# Designing a minibinder for an Actinomycetes polymer-forming protein

The target was a polymer-forming protein from Actinomycetes.

Target sequence: MRITAGQADELLTRAWFDGYTSEVEMYEGLVTVDEFDVEARAEEQGDTEMVLFGGGLTVRGTLDLSEEVHSIYAVRGPLRARRLILGDALLVVDGTVEIDEWIFGGETEGVFEVGGRQIESDTGHDAMLADLQAPVIVMFDRGRREFVLRENGEPREIKQLAARVLDDLDPDIRAEFLISARLRELLLAGQPIFR

Starting binder sequence: MIEISLDEGFLYVIIEVEDENGLIYTYIFIFDVEKGRLVSLKKTHPKINSEEAKRKLRVAKQVVLFKVRKEYPEAKAAVKKYFKEMFKKL

Modelled complex:
């Protein structure tokens, strides 16, 4: 159903959509889907400026925020997915995020916020872990231009990546964007990325 | 507030965000669509000191990119390139 941006702000604990978005497509109850791909949705249903999941969102497989589609996705309540791929869409969660396998975010244009905190920025602290749970987190930090790596809540360093991440790279030149594609490929293939 | 218009090969984008104290940050972008680059940026304040204003500006960025992709696709590359650089520091 359609609601105003002001109504969306009232439903969320944040007051920042009114005056910027024109219409919001809202789902009142828990939405459960097998797969959710932002680009595929835009192709099938047309471009949507903002979507609000008012009772939470569960994706049994992959939540893929895709590239080139700059829609806004807001979740009021729990977000669950098996896998999360960050992209160019904005994802704002007013609730908890539980990912069964991994979160991957390369150098994309979207923003991922949980509990009012931008996850892919240099703010990794205990409060972020309280609202966000995933066994593997691989995200590009735009300010530092390096990957932030976590395994089971623990920070990891580039040197702790498995050799298979680095196998096909020039040992004299290691570009973060080449590593990004390799990490995404291995994660999608279900392959270990840490030693 | 967001206003977008295209006139004779130039895309005009106006963004206004208001912080928690009522201070208004205004950005006026002019993009040369053919050359694929920003040719003018005017702002009322050189720096944003409010987290609320920064969040609103990130939302406004998403809406501008959404609208440009849909309504002004010839300008998408210019806007995307500049916003990528601008917003990595916010």
């Amino acid at each position: 159903m359609r609601i105003t941006a002001g109504q969306a702000d009232e439903l969320l604990t944040r007051a920042w959509f009114d005056g910027y978005t024109s219409e919001v497509e809202m789902y009142e109850g828990l939405v459960t889907v097998d797969e959710f791909d932002v680009e595929a949705r835009a192709e099938e249903q047309g471009d949507t400026e903002m979507v609000l999941f008012g009772g939470g969102l569960t994706v049994r497989g992959t939540l893929d925020l895709s590239e080139e589609v700059h829609s806004i996705y807001a979740v009021r309540g729990p977000l669950r997915a098996r896998r999360l791929i960050l992209g160019d869409a904005l994802l704002v969660v007013d609730g908890t995020v539980e990912i069964d396998e991994w979160i991957f975010g390369g150098e994309t244009e979207g923003v991922f916020e949980v509990g009012g905190r931008q996850i892919e920025s240099d703010t990794g602290h205990d409060a972020m872990l309280a609202d966000l749970q995933a066994p593997v987190i691989v995200m590009f930090d735009r300010g530092r231009r390096e990957f932030v790596l976590r395994e089971n809540g623990e920070p990891r360093e580039i040197k702790q990546l498995a050799a298979r991440v680095l196998d096909d790279l020039d040992p004299d030149i290691r570009a973060e964007f080449l590593i990004s594609a390799r990490l995404r490929e291995l994660l999608l293939a279900g392959q270990p990325i840490f030693r | 507030m967001i206003e977008i218009s295209l006139d004779e090969g130039f895309l005009y984008v106006i963004i206004e965000v208001e912080d928690e104290n009522g201070l208004i940050y205004t950005y006026i972008f002019i993009f040369d669509v053919e050359k694929g680059r920003l040719v003018s940026l005017k702002k009322t304040h050189p720096k944003i000191n409010s987290e609320e204003a920064k969040r609103k500006l990130r939302v406004a960025k998403q809406v501008v990119l959404f609208k440009v992709r849909k309504e002004y696709p010839e300008a998408k590359a210019a806007v995307k390139k500049y916003f990528k650089e601008m917003f990595k520091k916010l």

All structures and binding outcomes here were computed by a prediction model, not measured.

Variant 1. K56E reversed a charge in the binder's first helix, where Lys56 lay against the target's Trp16 and Tyr20. The variant was predicted to engage the target far less strongly than the starting design did. It had no reliable bound position. Glutamate, shorter and negative, probably suited those aromatic rings less well than lysine.

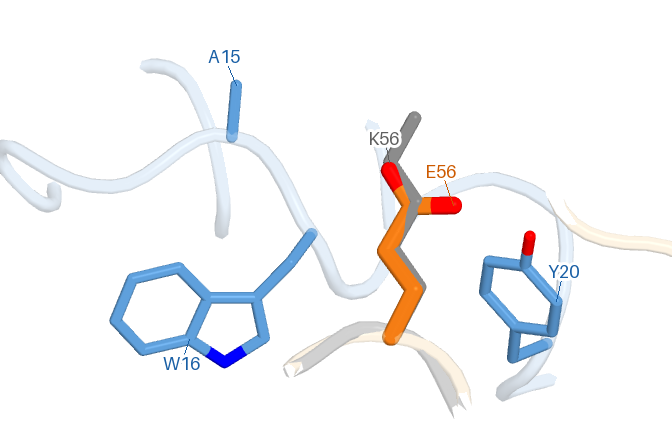
K56E laid onto the earlier design's pose, with the old side chain gray, the new one orange, and target Ala15, Trp16 and Tyr20 blue. These views use one predicted model apiece and draw its polar contacts as dashes; a bond that most other predictions lack is treated as absent in the text.

Variant 2. K80W replaced a lysine in the binder's second helix that formed a salt bridge with target Glu68 and touched Glu109. In the model, this appeared to leave the binder much worse at binding. Its placement became uncertain, perhaps because a bulky, uncharged ring was a poor match for this acidic patch.

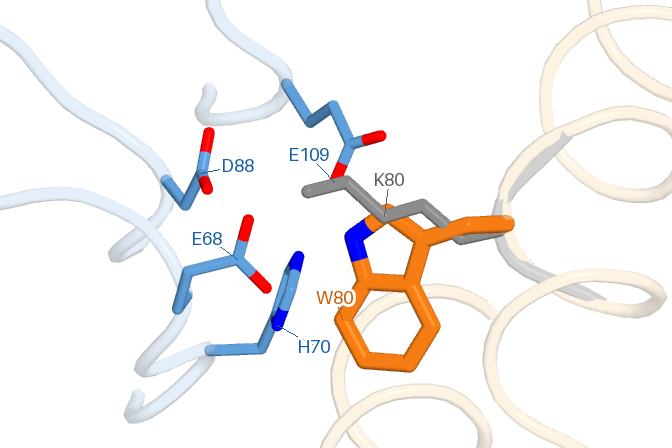
K80W laid onto the earlier design's pose, near target Glu68, His70, Asp88 and Glu109.

Variant 3. R69K+K76Y+K80R spanned both binder helices. Arg69 had paired with target Asp47 and hydrogen-bonded to the Glu68 backbone, while Lys76 and Lys80 both paired with Glu68. The result was a predicted improvement on the starting design, and all three substitutions were carried forward. Lys69 kept only the backbone bond, and Tyr76 lay against target His70 and hydrogen-bonded to it. Arg80 formed salt bridges with target Glu68, Asp88 and Glu109. Arginine's broad charged group and tyrosine's ring may both have helped, but neither was tested alone.

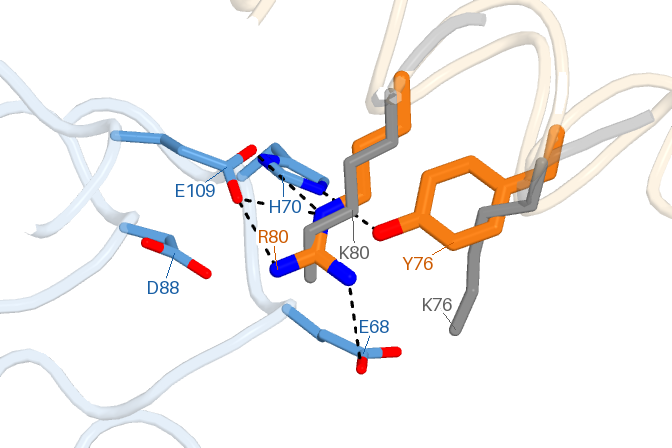
K80R and K76Y with target Glu68, His70, Asp88 and Glu109.

Variant 4. R55M changed a first-helix arginine that touched target Trp16 and paired with Glu113. The variant was predicted to bind more strongly than the best design so far, and took its place. Met55 gave up the salt bridge but stayed against Trp16, and binder Val63 gained contact with target Glu49. A flexible, nonpolar chain plausibly made a better neighbor for tryptophan.

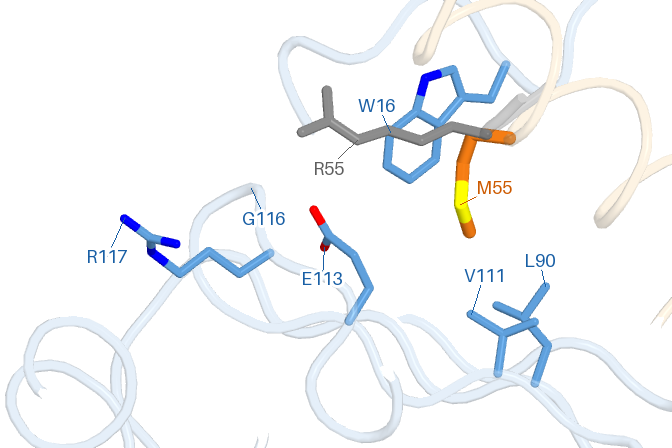
R55M with target Trp16, Leu90, Val111 and Glu113.

Variant 5. L65F put an aromatic ring where a first-helix leucine rested on target His70. Modelled binding came out far worse than for the best design so far. No dependable complex emerged, so crowding by the larger ring is only a possible explanation.

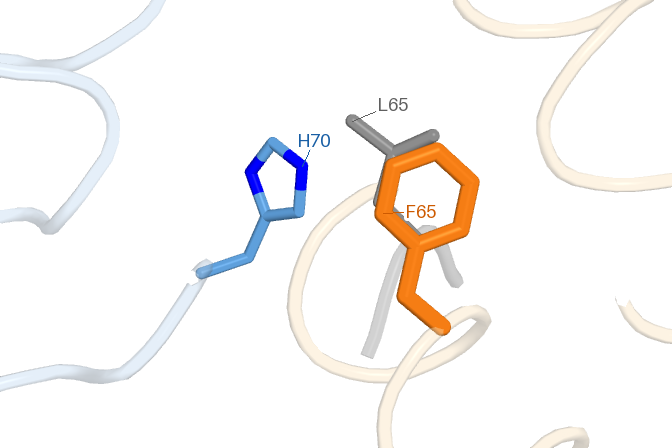
L65F beside target His70.

Variant 6. E52L replaced a first-helix glutamate that only grazed target Ala15 and Trp16. The prediction showed essentially no change from the best design so far, and Glu52 stayed. Leu52 settled against Ala15 while binder Lys56 lost contact with Trp16, changes that may have offset each other.

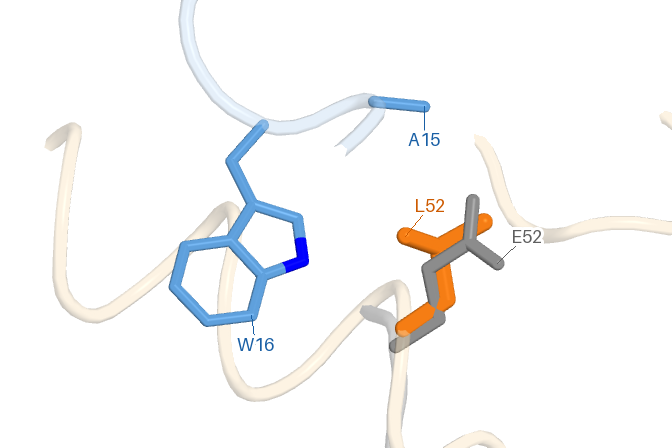
E52L beside target Ala15 and Trp16.

Variant 7. I2Q+M55I+K88E altered three binder regions. Ile2, in the first strand, touched target Tyr20, and Met55 touched target Trp16. Lys88, in the second helix, paired with target Glu107 near the like-charged Arg145. The variant was predicted to engage far less strongly than the best design so far. Gln2 hydrogen-bonded to the Tyr20 backbone, Ile55 still met Trp16, and Glu88 paired with target Arg142. However, binder Glu16, Lys56 and Arg80 lost interactions with target Tyr20, Trp16 and Glu109, respectively. Those losses may have outweighed the gains, though no single substitution could be blamed.

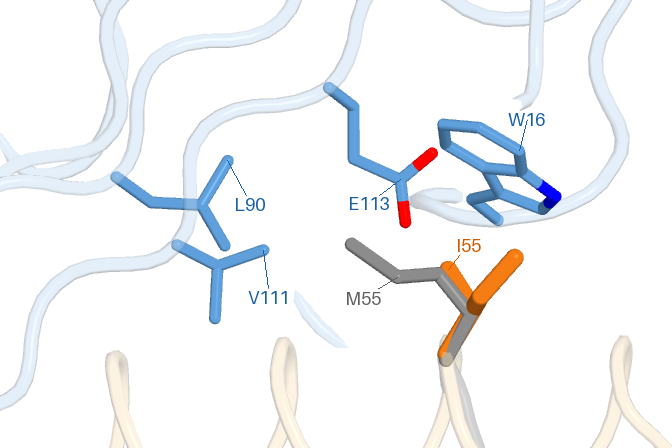
M55I with target Trp16, Leu90, Val111 and Glu113.

Variant 8. K35E+R58K+Q62N changed a loop lysine with no lasting target contact and two first-helix residues. Arg58 touched target Val111 and hydrogen-bonded to Gln118. Gln62 bonded to the target backbone at His70 and Asp88 and lay against Ile72 and Leu90. In the model, binding appeared about the same, and the set was not kept. Lys58 and Asn62 preserved those hydrogen bonds, which probably explains the tolerance, although binder Val63 lost contact with target Thr21 and Glu49.

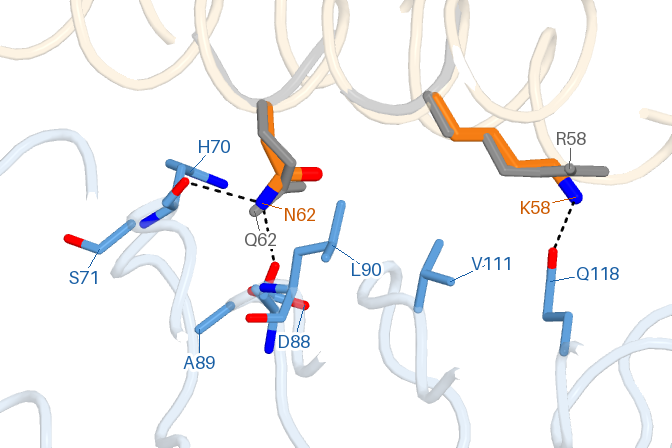
Q62N and R58K with target His70, Asp88, Leu90, Val111 and Gln118.

Variant 9. K61L+Y76F+R80K altered first-helix Lys61, which hydrogen-bonded to the target's Glu109 backbone, along with the binder's tyrosine at target His70 and its arginine at the acidic patch. This was a large predicted regression from the best design so far, with no trustworthy binding arrangement. Leucine and phenylalanine lack hydrogen-bonding side chains, and lysine spans several acids less readily than arginine. Any of these could have contributed.

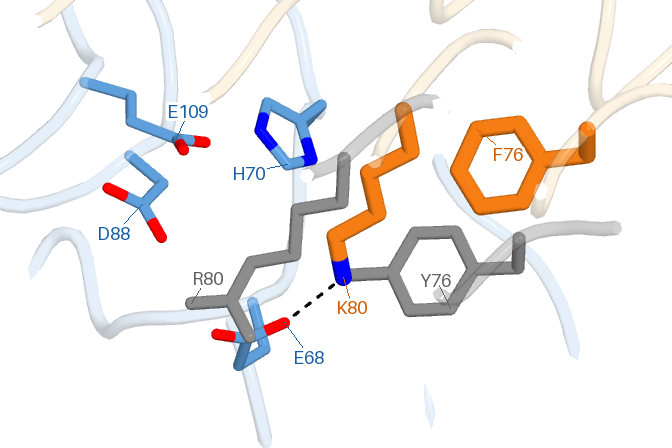
R80K and Y76F with target Glu68, His70, Asp88 and Glu109.

Variant 10. Q62N+V63I+K84R shortened the backbone-binding glutamine and enlarged two other binder residues. First-helix Val63 touched target Thr21 and Glu49, and second-helix Lys84 touched target Glu109. The variant was predicted to bind about as strongly as the best design so far and was set aside. Asn62 kept the backbone bonds, Ile63 also reached target Ile72, and Arg84 added a salt bridge with Glu109. The contacts did not explain why these additions brought no gain.

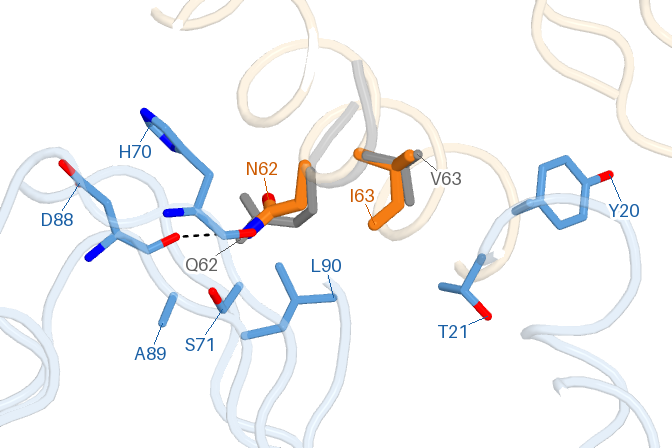
Q62N and V63I with target Tyr20, Thr21, His70, Asp88 and Leu90.

Variant 11. Q62N alone shortened the side chain bonded to the target backbone at His70 and Asp88. Modelled binding appeared no better or worse, so Gln62 remained. Asn62 held those bonds and still touched target Leu90, while trading contact with Ile72 for His70. The amide group seemed to matter more than the exact chain length.

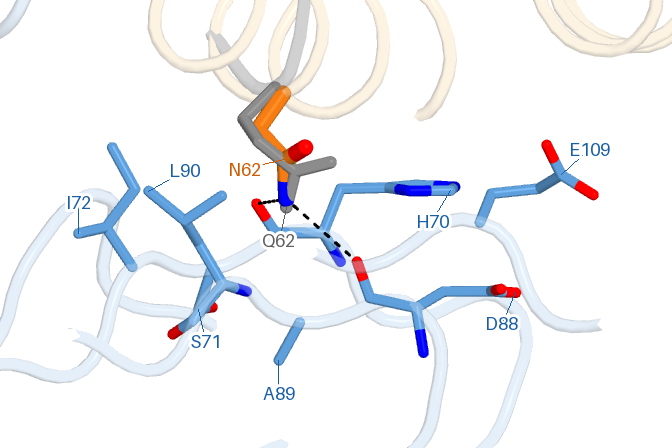
Q62N with target His70, Ile72, Asp88 and Leu90.

Variant 12. Q62M exchanged that same backbone-binding glutamine for a nonpolar residue of similar size. The prediction was a steep drop from the best design so far, and the binder could not be placed with confidence. Since asparagine was tolerated, the missing amide hydrogen bonds were the likely cause.

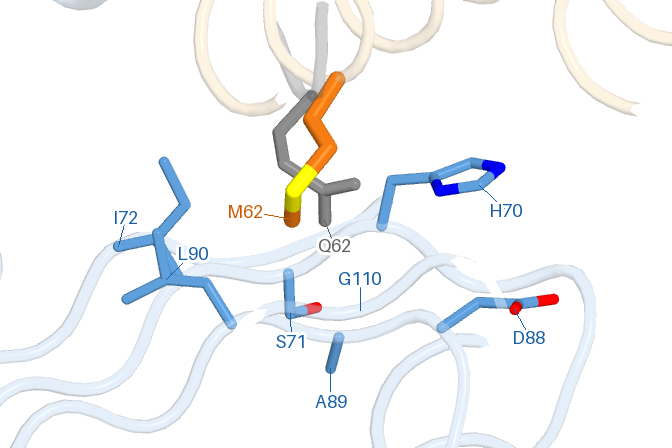
Q62M with target His70, Ile72, Asp88 and Leu90.

Variant 13. L65A trimmed the leucine on target His70 to a methyl group. The variant was predicted to engage much less strongly than the best design so far. It found no convincing bound position. With phenylalanine also faring badly, this site appeared to need something close to leucine's size and shape.

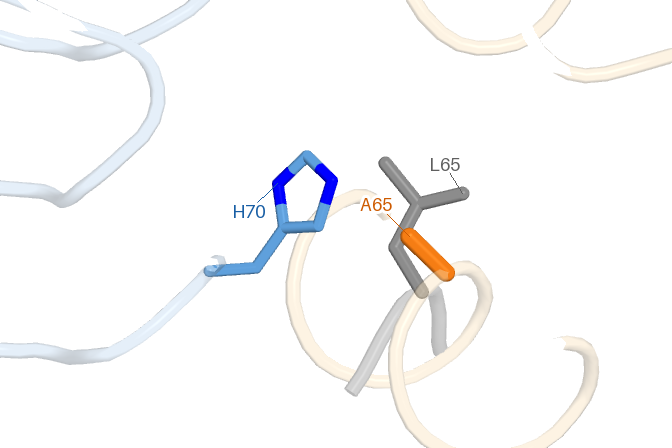
L65A beside target His70.

Variant 14. V17A+K56W+R58L changed a second-strand valine touching target Tyr20, the lysine against target Trp16 and Tyr20, and the arginine at target Val111 and Gln118. In the model, binding appeared far worse than for the best design so far. No reliable complex was available to inspect. Disturbed packing around Tyr20 or loss of the Gln118 hydrogen bond could have been responsible.

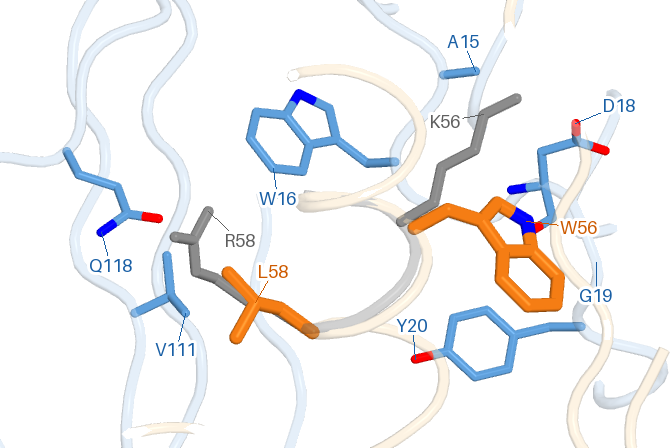
K56W and R58L with target Trp16, Tyr20, Val111 and Gln118.

Variant 15. A60G removed a first-helix methyl group that sat against target Tyr20. The result was a large predicted step back from the best design so far. Gly60 hardly reached the ring, and binder Lys56 lost contact with it, although binder Val59 gained some. Binder Val63 also left target Thr21 and Glu49. Glycine may have both loosened the fit and made the helix less stable.

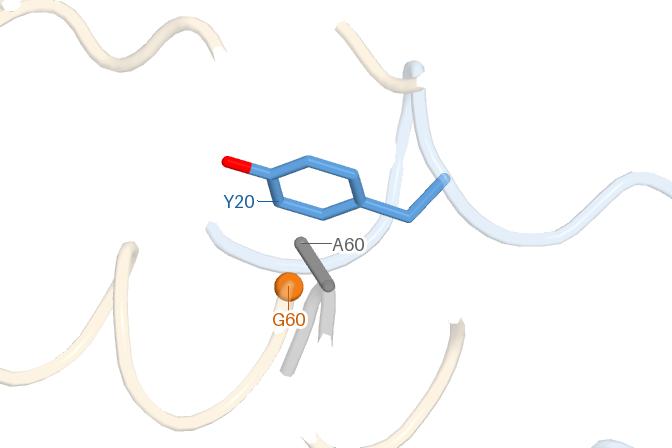
A60G beside target Tyr20.

The best design overall was variant 4, carrying R55M+R69K+K76Y+K80R. It was predicted to bind far better than the starting design, with a confidently modelled interface.

Final binder sequence: MIEISLDEGFLYVIIEVEDENGLIYTYIFIFDVEKGRLVSLKKTHPKINSEEAKMKLRVAKQVVLFKVKKEYPEAYAAVRKYFKEMFKKL

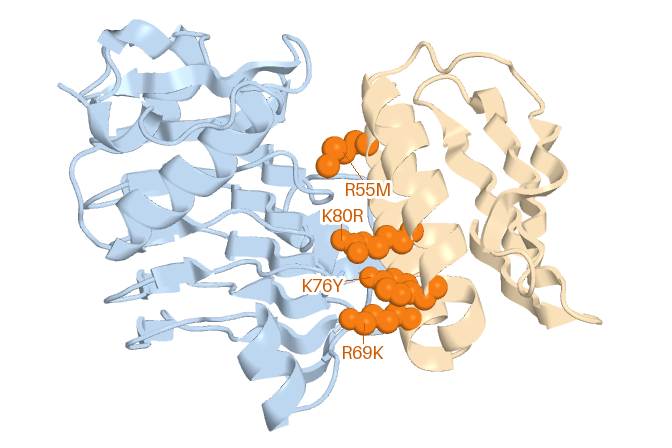
The final complex, with the target pale blue, the binder pale orange, and side chains that differ from the start as orange spheres.

The predictions favor a binder whose first helix carries most of the interface. It wants an amide at position 62, glutamine or asparagine, to bond to the target backbone, and leucine at 65 against target His70. Around the target's Trp16 and Tyr20, the preferred binder residues were Met55, Lys56 and Ala60, supported by Ile2, Glu16 and Val17 from the strands. On the second helix, the favored combination placed Tyr76 on target His70 and Arg80 among target Glu68, Asp88 and Glu109, though these were introduced together with binder Lys69.

The predictions argue against an acid at binder position 56, glycine at 60, a nonpolar replacement at 62, a much larger or smaller residue at 65, and tryptophan at 80. Extra contacts at 52, 63 and 84 brought no computed benefit in the variants tried.